Biochemist: The target is citrate lyase holo-[acyl-carrier protein] synthase from Lactobacillaceae.

Target sequence: MWLKMSNPFQNLTGPAITLPQMLATRDWRSDQQLKLLQTYLGTTLIWSSVRIPGPIKTGPRLVTAYQAILAHLNQYYGVRVLASGQFDWATGFEFYLILNQTASTVKQHLITIEQNPGFSQLCDLDVLTLVNNQLHQTNRHGLDLPVRPCLICGADAKVCSRSRRHGLVDVQRTVDEIITVGWREI

Starting minibinder: MMTKEERKKLLKKAYKKYKEEMEEVFKRLKKENPDISENGINIDDLDDDNIEEFFDILSEYYGEDIFED

Folding the sequences together gives this model.
């Protein structure tokens, strides 16, 4: 939808990405995650990627909010941060931290961040380690995992997806409001 | 609870709607299957990990109800 009057979003102003572009970024991400953990043996990797439906994945206010989360995590982990970085891609802002901390402790902390209502619902915060020289992630496996809650009502996202055409507009409006508020540091 | 056969049935429905996109995803997931690039997807040959990866990629790009009837 390229018409100027038909862009309903104040904060999603980046280019519309294509599926091949997203697939290339997913390949890049896996390669980077593996290389980081091979460089920093025995560490835990936090990797953040965008969790926003639709083909537009970035905008200036969105980038600012993700950078605030990265800054918060750097402060929280302090001297345990061995490396961090960020990537301002058209396919979405991504960041990482390499931590001298157990994956279990990191995962418990990130669950509390992801459970806060607001901007952290727009992040996929993954916890990765290296096991037998392969990436190990405990985030999702199989269709038996609970679907994420609906951003609007908090109920089963399956129920909200059945009204997708009308609900998609409402989901995207809610995303736009979340971005406008930004991430609030505690 | 969704079985392996139910997941394959949903992927076959999605393939009818999104053939070119699914063929691109399949090529990236099944490097050892050259028939995908010329002869289309054989969804019946996918293992559980490949089926899950298909669902993740398509859901991330199109949204979660791509598989609705």
């Amino acid at each position: 939808m390229w018409l100027k009057m038909s862009n309903p979003f104040q904060n999603l102003t980046g280019p519309a990405i294509t599926l091949p572009q997203m697939l290339a970024t997913r390949d890049w991400r896996s390669d980077q995650q593996l290389k980081l953990l091979q460089t920093y043996l025995g560490t835990t990797l936090i990797w953040s990627s965008v969790r926003i439906p639709g083909p537009i994945k970035t905008g200036p206010r969105l980038v600012t909010a993700y950078q605030a989360i990265l800054a918060h995590l750097n402060q929280y982990y302090g001297v345990r941060v061995l490396a961090s970085g960020q990537f301002d891609w058209a396919t979405g802002f991504e960041f990482y931290l390499i931590l001298n901390q157990t994956a279990s402790t990191v995962k418990q902390h990130l669950i509390t961040i992801e459970q806060n209502p607001g901007f952290s619902q727009l992040c996929d915060l993954d916890v990765l380690t290296l096991v037998n020289n392969q990436l190990h992630q405990t985030n999702r496996h199989g269709l038996d995992l609970p679907v994420r809650p609906c951003l609007i009502c908090g109920a089963d996202a399956k129920v909200c997806s059945r009204s997708r055409r009308h609900g998609l507009v409402d989901v995207q409006r809610t995303v736009d409001e979340i971005i406008t508020v930004g991430w609030r540091e505690i | 609870m969704m079985t392996k056969e139910e997941r394959k049935k949903l992927l076959k429905k999605a393939y009818k709607k999104y053939k070119e996109e699914m063929e691109e995803v399949f090529k990236r997931l099944k490097k050892e299957n050259p028939d995908i690039s010329e002869n289309g997807i054989n969804i019946d040959d996918l293992d559980d990990d490949n089926i899950e990866e298909f669902f993740d990629i398509l859901s991330e790009y199109y949204g979660e109800d791509i598989f609705e009837d």

Structural biologist: Every structure and outcome here is computed, with no binding measurements behind it.

Biochemist: The first step swaps the binder's Glu60 to Arg. In helix 3, Glu60 rests on the target's Met22 and forms a salt bridge with its Arg26. What happens?

Structural biologist: Predicted affinity decreases, and the binder has no reliable placement. A positive charge facing the target's Arg26 probably turns attraction into repulsion. The starting design remains the current lead.

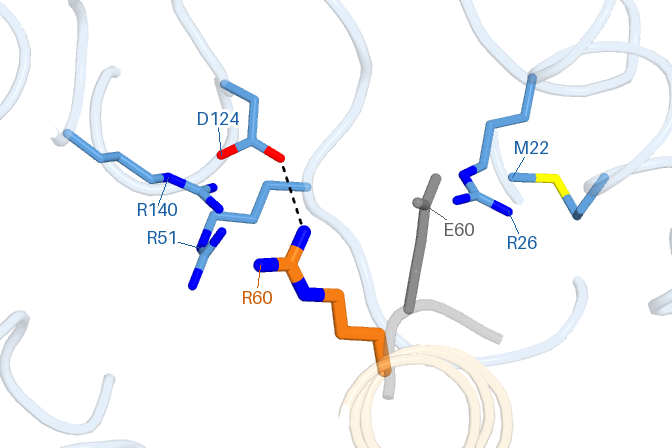
Glu60 to Arg near the target's Met22 and Arg26, with the old side chain gray, the new one orange and target residues blue. Each close-up shows one of several predicted models, with close polar atoms joined by dashes; the discussion ignores those that don't recur across predictions.

Biochemist: What about Arg28 to Phe, in helix 2? The arginine touches the target's Leu23 and pairs with its Asp27.

Structural biologist: The modelled interaction gets stronger, so Phe28 stays. It lies against both residues, and the binder shifts: its Lys31 now pairs with the target's Asp27, while its Glu60 and Tyr61 reach the target's Gly54 and Pro55, respectively. The new position may matter more than the ring itself.

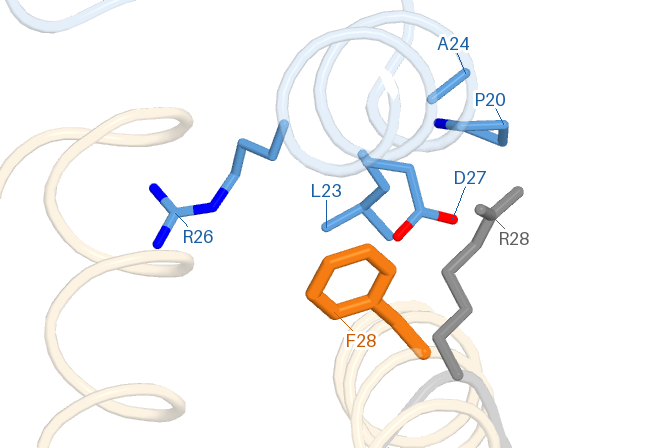
Arg28 to Phe beside the target's Leu23, Arg26 and Asp27.

Biochemist: Next come Phe55 to Trp and Glu60 to Asp, both in helix 3. Phe55 has no lasting contact; Glu60 engages the target's Met22, Arg26, Gly54 and Lys57.

Structural biologist: Predicted affinity increases, and both are kept. Trp55 reaches the target's Arg162, while Asp60 retains the old contacts and adds a salt bridge to its Lys57. A short acid plausibly suits this basic pocket, but either swap could be responsible.

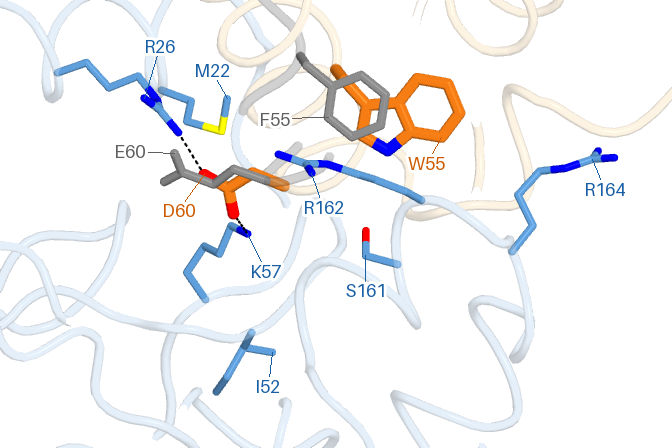
Phe55 to Trp and Glu60 to Asp, with the target's Arg26, Lys57 and Arg162.

Biochemist: And Met2 to Asp with Arg7 to Glu? Met2, in a loop, touches the target's Arg162 and Ser163. Arg7, in helix 1, leans on that same arginine despite the like charge.

Structural biologist: The modelled interaction gets weaker, and both are dropped. Glu7 pairs with the target's Lys158, but Asp2 loses contact, and the binder's Asp60 loses its backbone hydrogen bond to the target's Gly54. Such losses may outweigh the improved charge match.

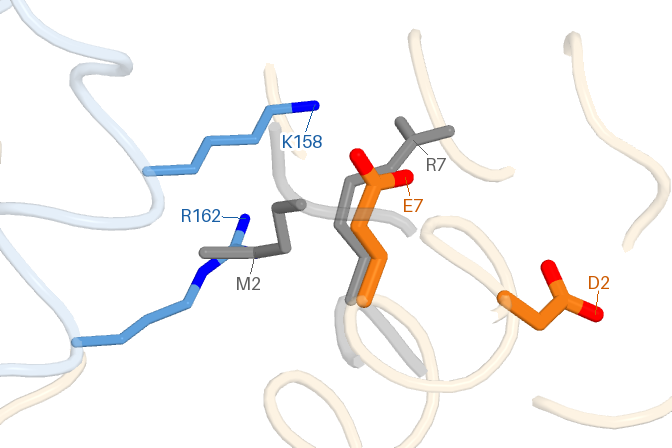
Arg7 to Glu and Met2 to Asp near the target's Lys158 and Arg162, with the old binder laid onto the new pose.

Biochemist: Glu68, in the binder's tail, only grazes the target's Arg164. How does Glu68 to Arg fare?

Structural biologist: Predicted affinity goes up, and Arg68 joins the current lead. It lies along the target's Arg164 and hydrogen-bonds to its backbone. Reaching the main chain probably compensates for the like charge.

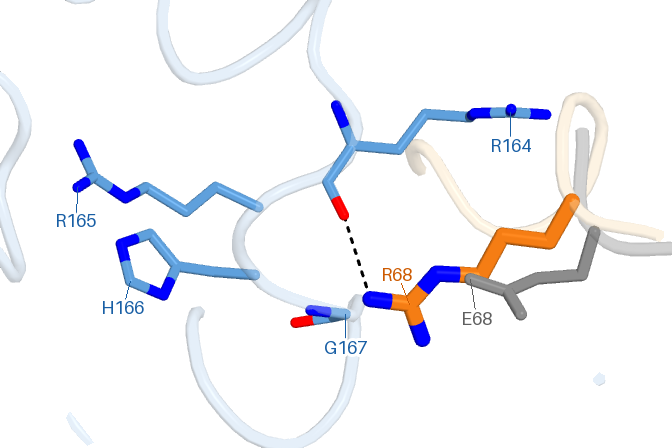
Glu68 to Arg by the target's Arg164, Arg165 and His166.

Biochemist: Then Glu24 to Leu, in helix 2, where the glutamate sits against the target's Leu19 and Pro20?

Structural biologist: Predicted affinity is essentially unchanged, so Glu24 stays. Leucine touches only the proline, apparently trading contacts without a net gain.

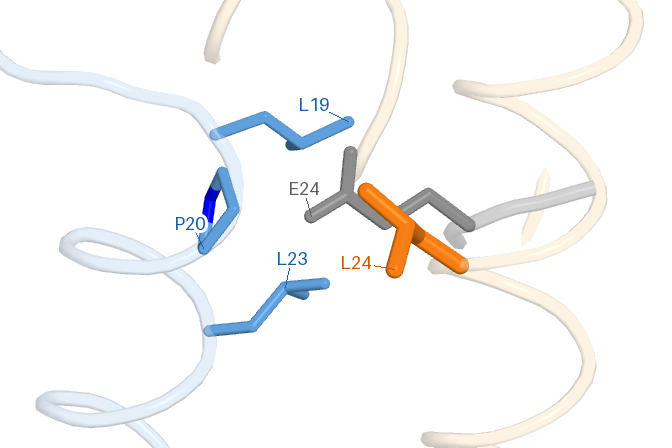
Glu24 to Leu beside the target's Leu19, Pro20 and Leu23.

Biochemist: Now Ser59 to Glu and Glu64 to Thr. Ser59, in helix 3, brushes the target's Pro53; Glu64, in the tail, hydrogen-bonds to its Ser161.

Structural biologist: Together they make the modelled interaction stronger and are carried forward. Glu59 takes over the bond to the target's Ser161, while Thr64 nestles against its Ser161 and Arg164 and bonds to its His166 backbone. Sharing the work may fit this surface better, though neither swap is tested alone.

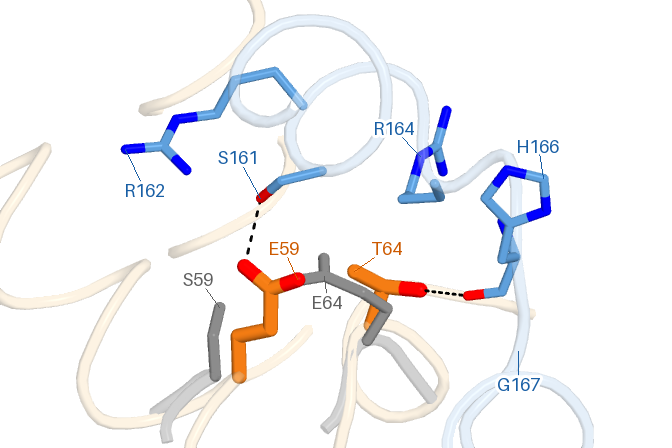
Ser59 to Glu and Glu64 to Thr around the target's Ser161, Arg164 and His166.

Biochemist: What of Asp65 to Phe with Phe67 to Asp, also in the tail? Asp65 touches the target's Gly167 and Leu168, bonding to the leucine's backbone. Phe67 lies on its Arg164 and bonds to it through the main chain.

Structural biologist: Predicted affinity decreases sharply, with no dependable bound arrangement, so neither is kept. Phenylalanine cannot supply the aspartate's hydrogen bond, and aspartate lacks the ring's packing surface; either loss could unseat the tail.

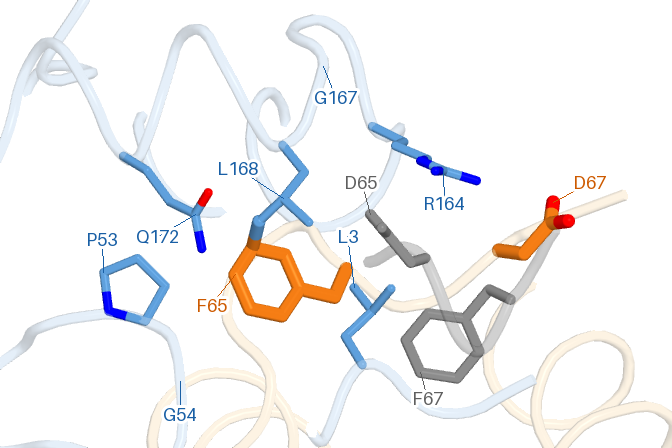
Asp65 to Phe and Phe67 to Asp near the target's Arg164, Gly167 and Leu168.

Biochemist: How about Leu10 to Glu and Ile57 to Ala? Leu10, in helix 1, contacts the target's Arg164, and Ile57, in helix 3, its Leu23 and Arg26.

Structural biologist: The modelled interaction gets much weaker, and the binder's placement is uncertain. Both are discarded. Each removes hydrophobic bulk that may support the interface or the binder's own fold.

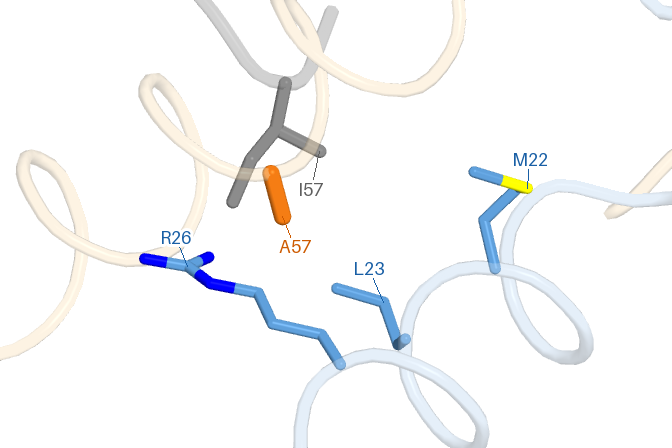
Ile57 to Ala facing the target's Met22, Leu23 and Arg26.

Biochemist: And Leu10 to Trp alone, at that contact with the target's Arg164?

Structural biologist: A large decrease in predicted affinity follows, so Leu10 stays. Trp10 finds no stable partner, and the binder's Trp55 loses a hydrogen bond to the target's Ser161. The position seems to need leucine's size as well as its hydrophobicity.

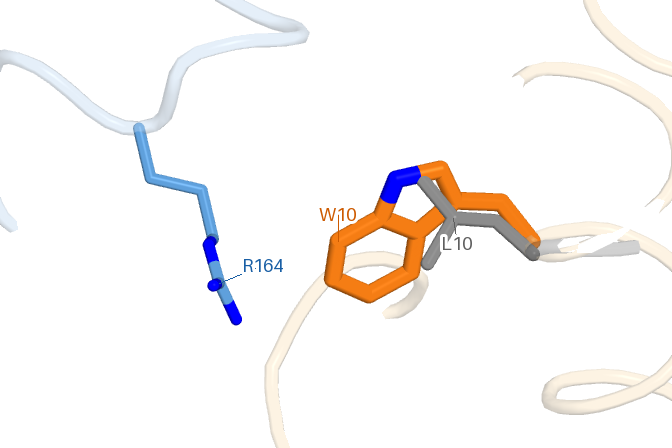
Leu10 to Trp near the target's Arg164.

Biochemist: Next are Glu21 to Met and Glu59 to Phe. Glu21, in helix 2, skims the target's Leu19, and Glu59 bonds to its Ser161.

Structural biologist: Predicted affinity drops steeply, and the pair is set aside. Met21 remains marginal, while Phe59 settles on the target's Pro53. The binder's Trp55 also loses its bond to the target's Ser161, and its Asp56 a salt bridge to the target's Arg162. Disrupting that polar network is a plausible cause, though Met21 may contribute.

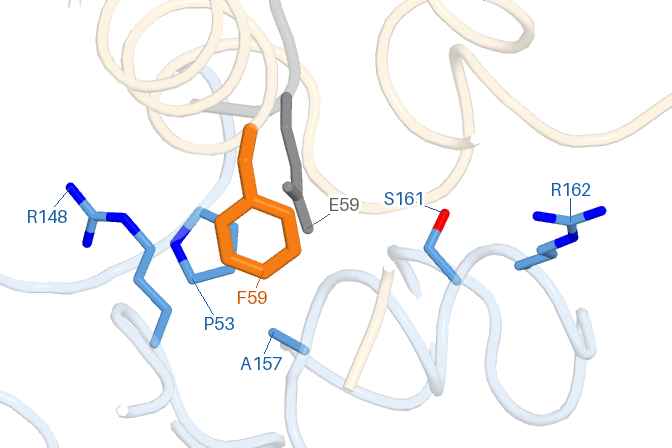
Glu59 to Phe among the target's Pro53, Ser161 and Arg162.

Biochemist: What does Met2 to Arg do? The methionine rests on the target's Arg162.

Structural biologist: The modelled interaction holds about level, and Met2 is retained. Arg2 makes no lasting contact, while contacts elsewhere come and go, suggesting that this position contributes little.

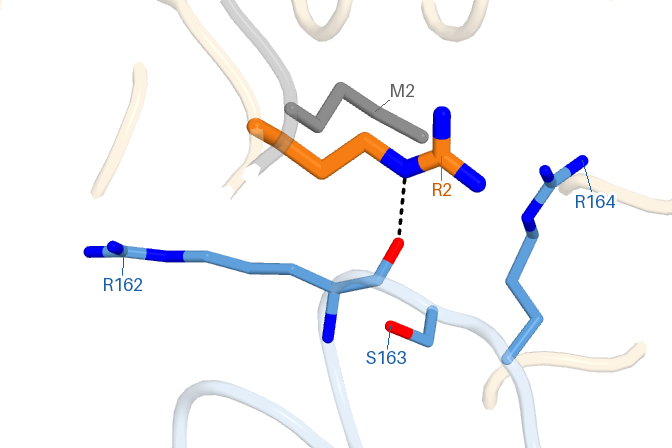
Met2 to Arg near the target's Arg162, Ser163 and Arg164.

Biochemist: Take Phe28 to Tyr with Ile57 to Ser. Both old residues touch the target's Leu23 and Arg26, and Phe28 also meets its Asp27.

Structural biologist: This step greatly weakens the modelled interaction and is not adopted. Tyr28 keeps the ring's contacts, but Ser57 trades packing for a hydrogen bond to the target's Arg26. As with alanine, I suspect the smaller residue at 57, although neither step isolates it.

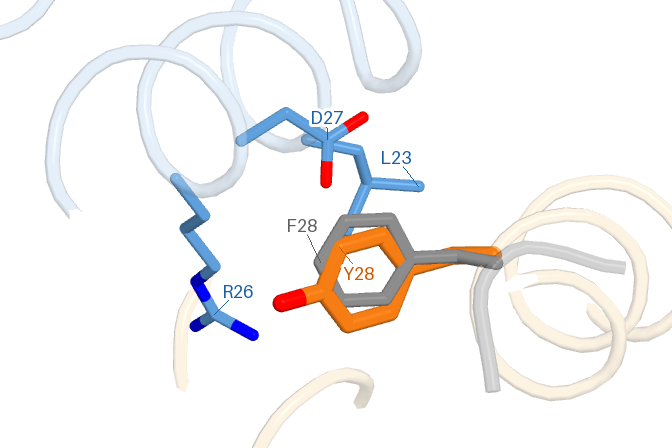
Phe28 to Tyr against the target's Leu23, Arg26 and Asp27.

Biochemist: And Glu24 to Asp with Glu59 to Lys? Glu24 lies on the target's Leu19; Glu59 bonds to its Ser161.

Structural biologist: Predicted affinity decreases, so both glutamates remain. The replacements make only glancing contacts, and the binder's Asp56 again loses the target's Arg162. Lysine probably suits that basic neighbourhood poorly, but the shorter reach of Asp24 could also count.

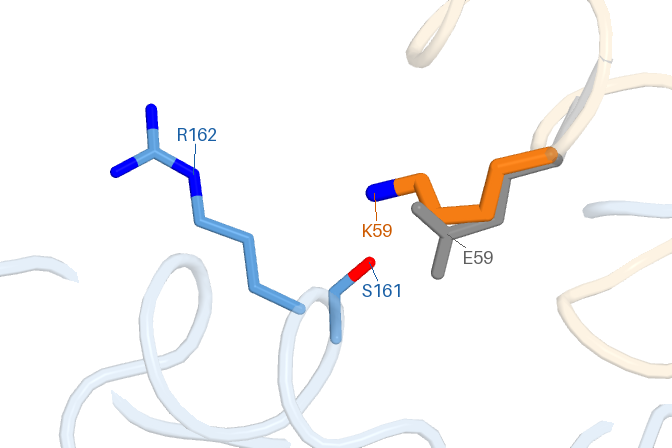
Glu59 to Lys beside the target's Ser161 and Arg162.

Biochemist: Trp55 now bonds to the target's Ser161 and lies against its Arg162 and Arg164. What comes of Trp55 to Met?

Structural biologist: Little changes in predicted affinity, and Trp55 stays. Met55 touches only the target's Arg162, while the binder's Asp56 switches from that arginine to the target's Arg26. The tryptophan appears replaceable despite its broad contact.

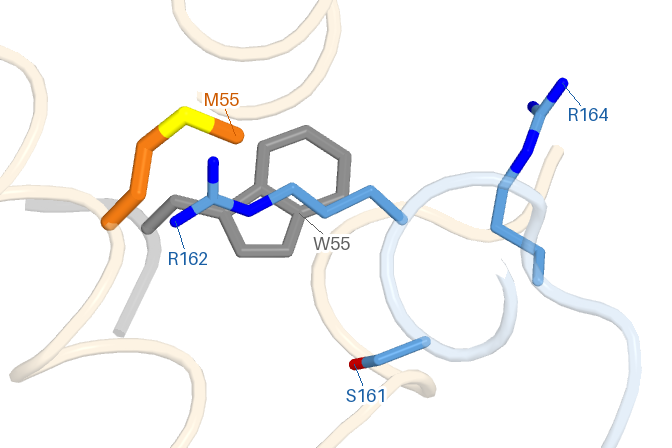
Trp55 to Met with the target's Ser161, Arg162 and Arg164.

Biochemist: What about Phe28 to Asn, where the ring spans the target's Leu23, Arg26 and Asp27?

Structural biologist: The modelled interaction is about as strong as before; the current lead keeps Phe28. Asn28 still touches the target's Leu23 and hydrogen-bonds to its Asp27, so a polar contact can apparently stand in for the ring.

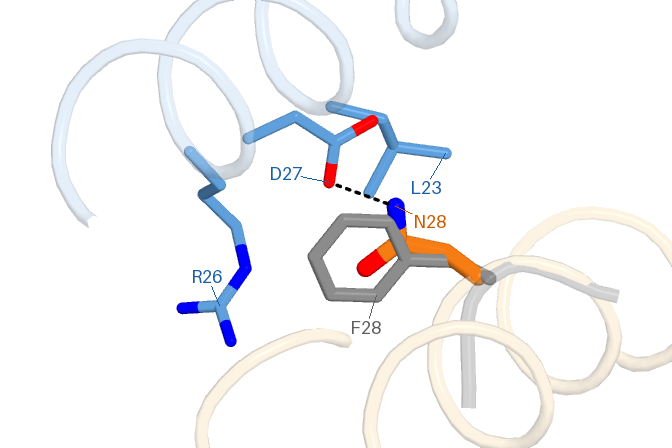
Phe28 to Asn by the target's Leu23, Arg26 and Asp27.

Biochemist: Then Lys31 to Val and Glu32 to Asp, in helix 2? Lys31 pairs with the target's Asp27, and Glu32 sits near that like charge.

Structural biologist: The modelled interaction gets weaker, and neither is taken up. Both new residues lose touch with the target. The missing salt bridge likely costs more than easing the repulsion returns, though the swaps come together.

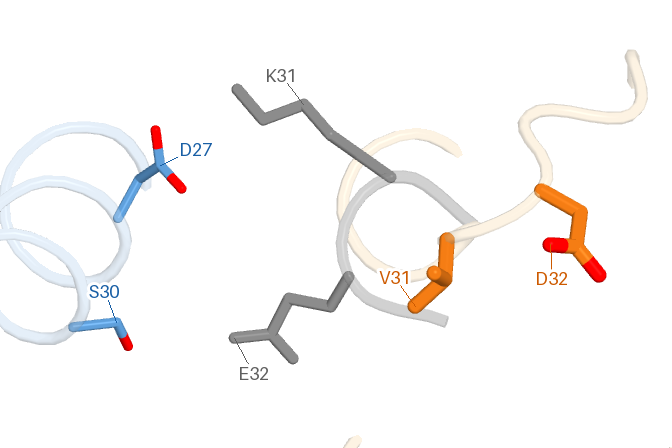
Lys31 to Val and Glu32 to Asp near the target's Asp27 and Ser30.

Biochemist: How does Glu24 to Leu fare in the current lead, where the glutamate touches the target's Leu19?

Structural biologist: Predicted affinity increases, and Leu24 is kept. It now covers both Leu19 and Pro20 of the target, a natural hydrophobic match. The swaps since accepted at 59 and 64 may position it better, but the contacts do not fully explain the different result.

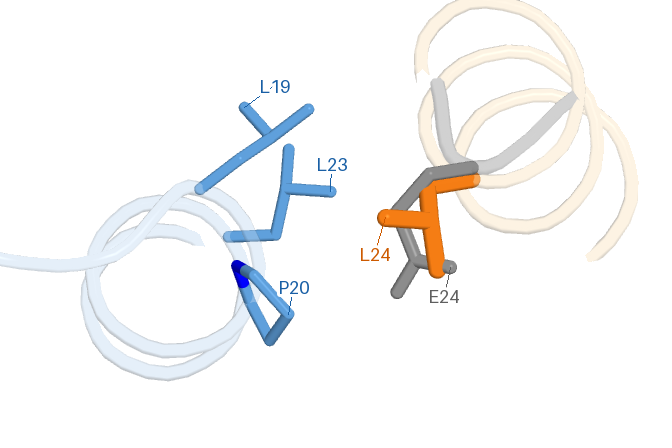
Glu24 to Leu against the target's Leu19, Pro20 and Leu23.

Biochemist: Which design comes out best overall?

Structural biologist: That one, with Leu24, Phe28, Trp55, Glu59, Asp60, Thr64 and Arg68. Its predicted affinity is far above that of the start, and its interface is modelled with confidence.

Final minibinder: MMTKEERKKLLKKAYKKYKEEMELVFKFLKKENPDISENGINIDDLDDDNIEEFWDILEDYYGTDIFRD

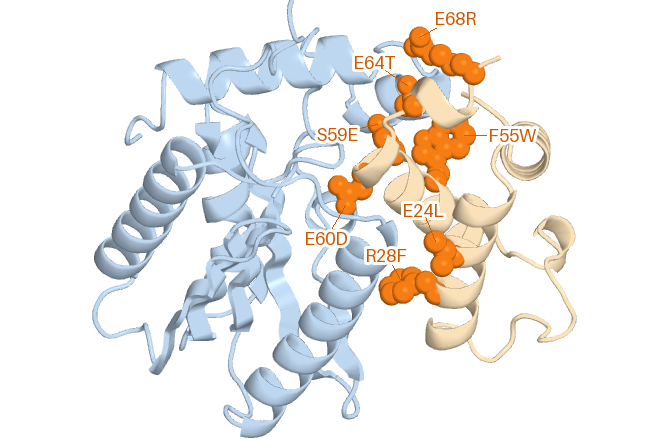
The final complex, with the target pale blue, the binder pale orange and side chains that differ from the start as orange spheres.

Biochemist: So what does this target want from a binder?

Structural biologist: At the target's helix from Leu19 to Asp27, the predictions favor hydrophobic cover from the binder's Leu24, Ile57 and Tyr61, the last never varied. Phe or Asn serves at 28, and Lys31 offers a countercharge to the target's Asp27.

The target's basic patches suit acids: the binder's Asp60 for Arg26 and Lys57, and its Glu52, Asp56 and Glu59 around Lys158, Ser161 and Arg162. Trp or Met fits at binder position 55. Along the target's Arg164 to Leu168, the predictions favor backbone hydrogen bonds from the binder's Thr64, Asp65, Phe67 and Arg68, with its Leu10 packed nearby.

They argue against arginine at binder position 60 and tryptophan at 10. Judging only from paired swaps, also avoid shrinking Ile57, replacing the acid at 59, removing Lys31, or exchanging the acid and ring at 65 and 67.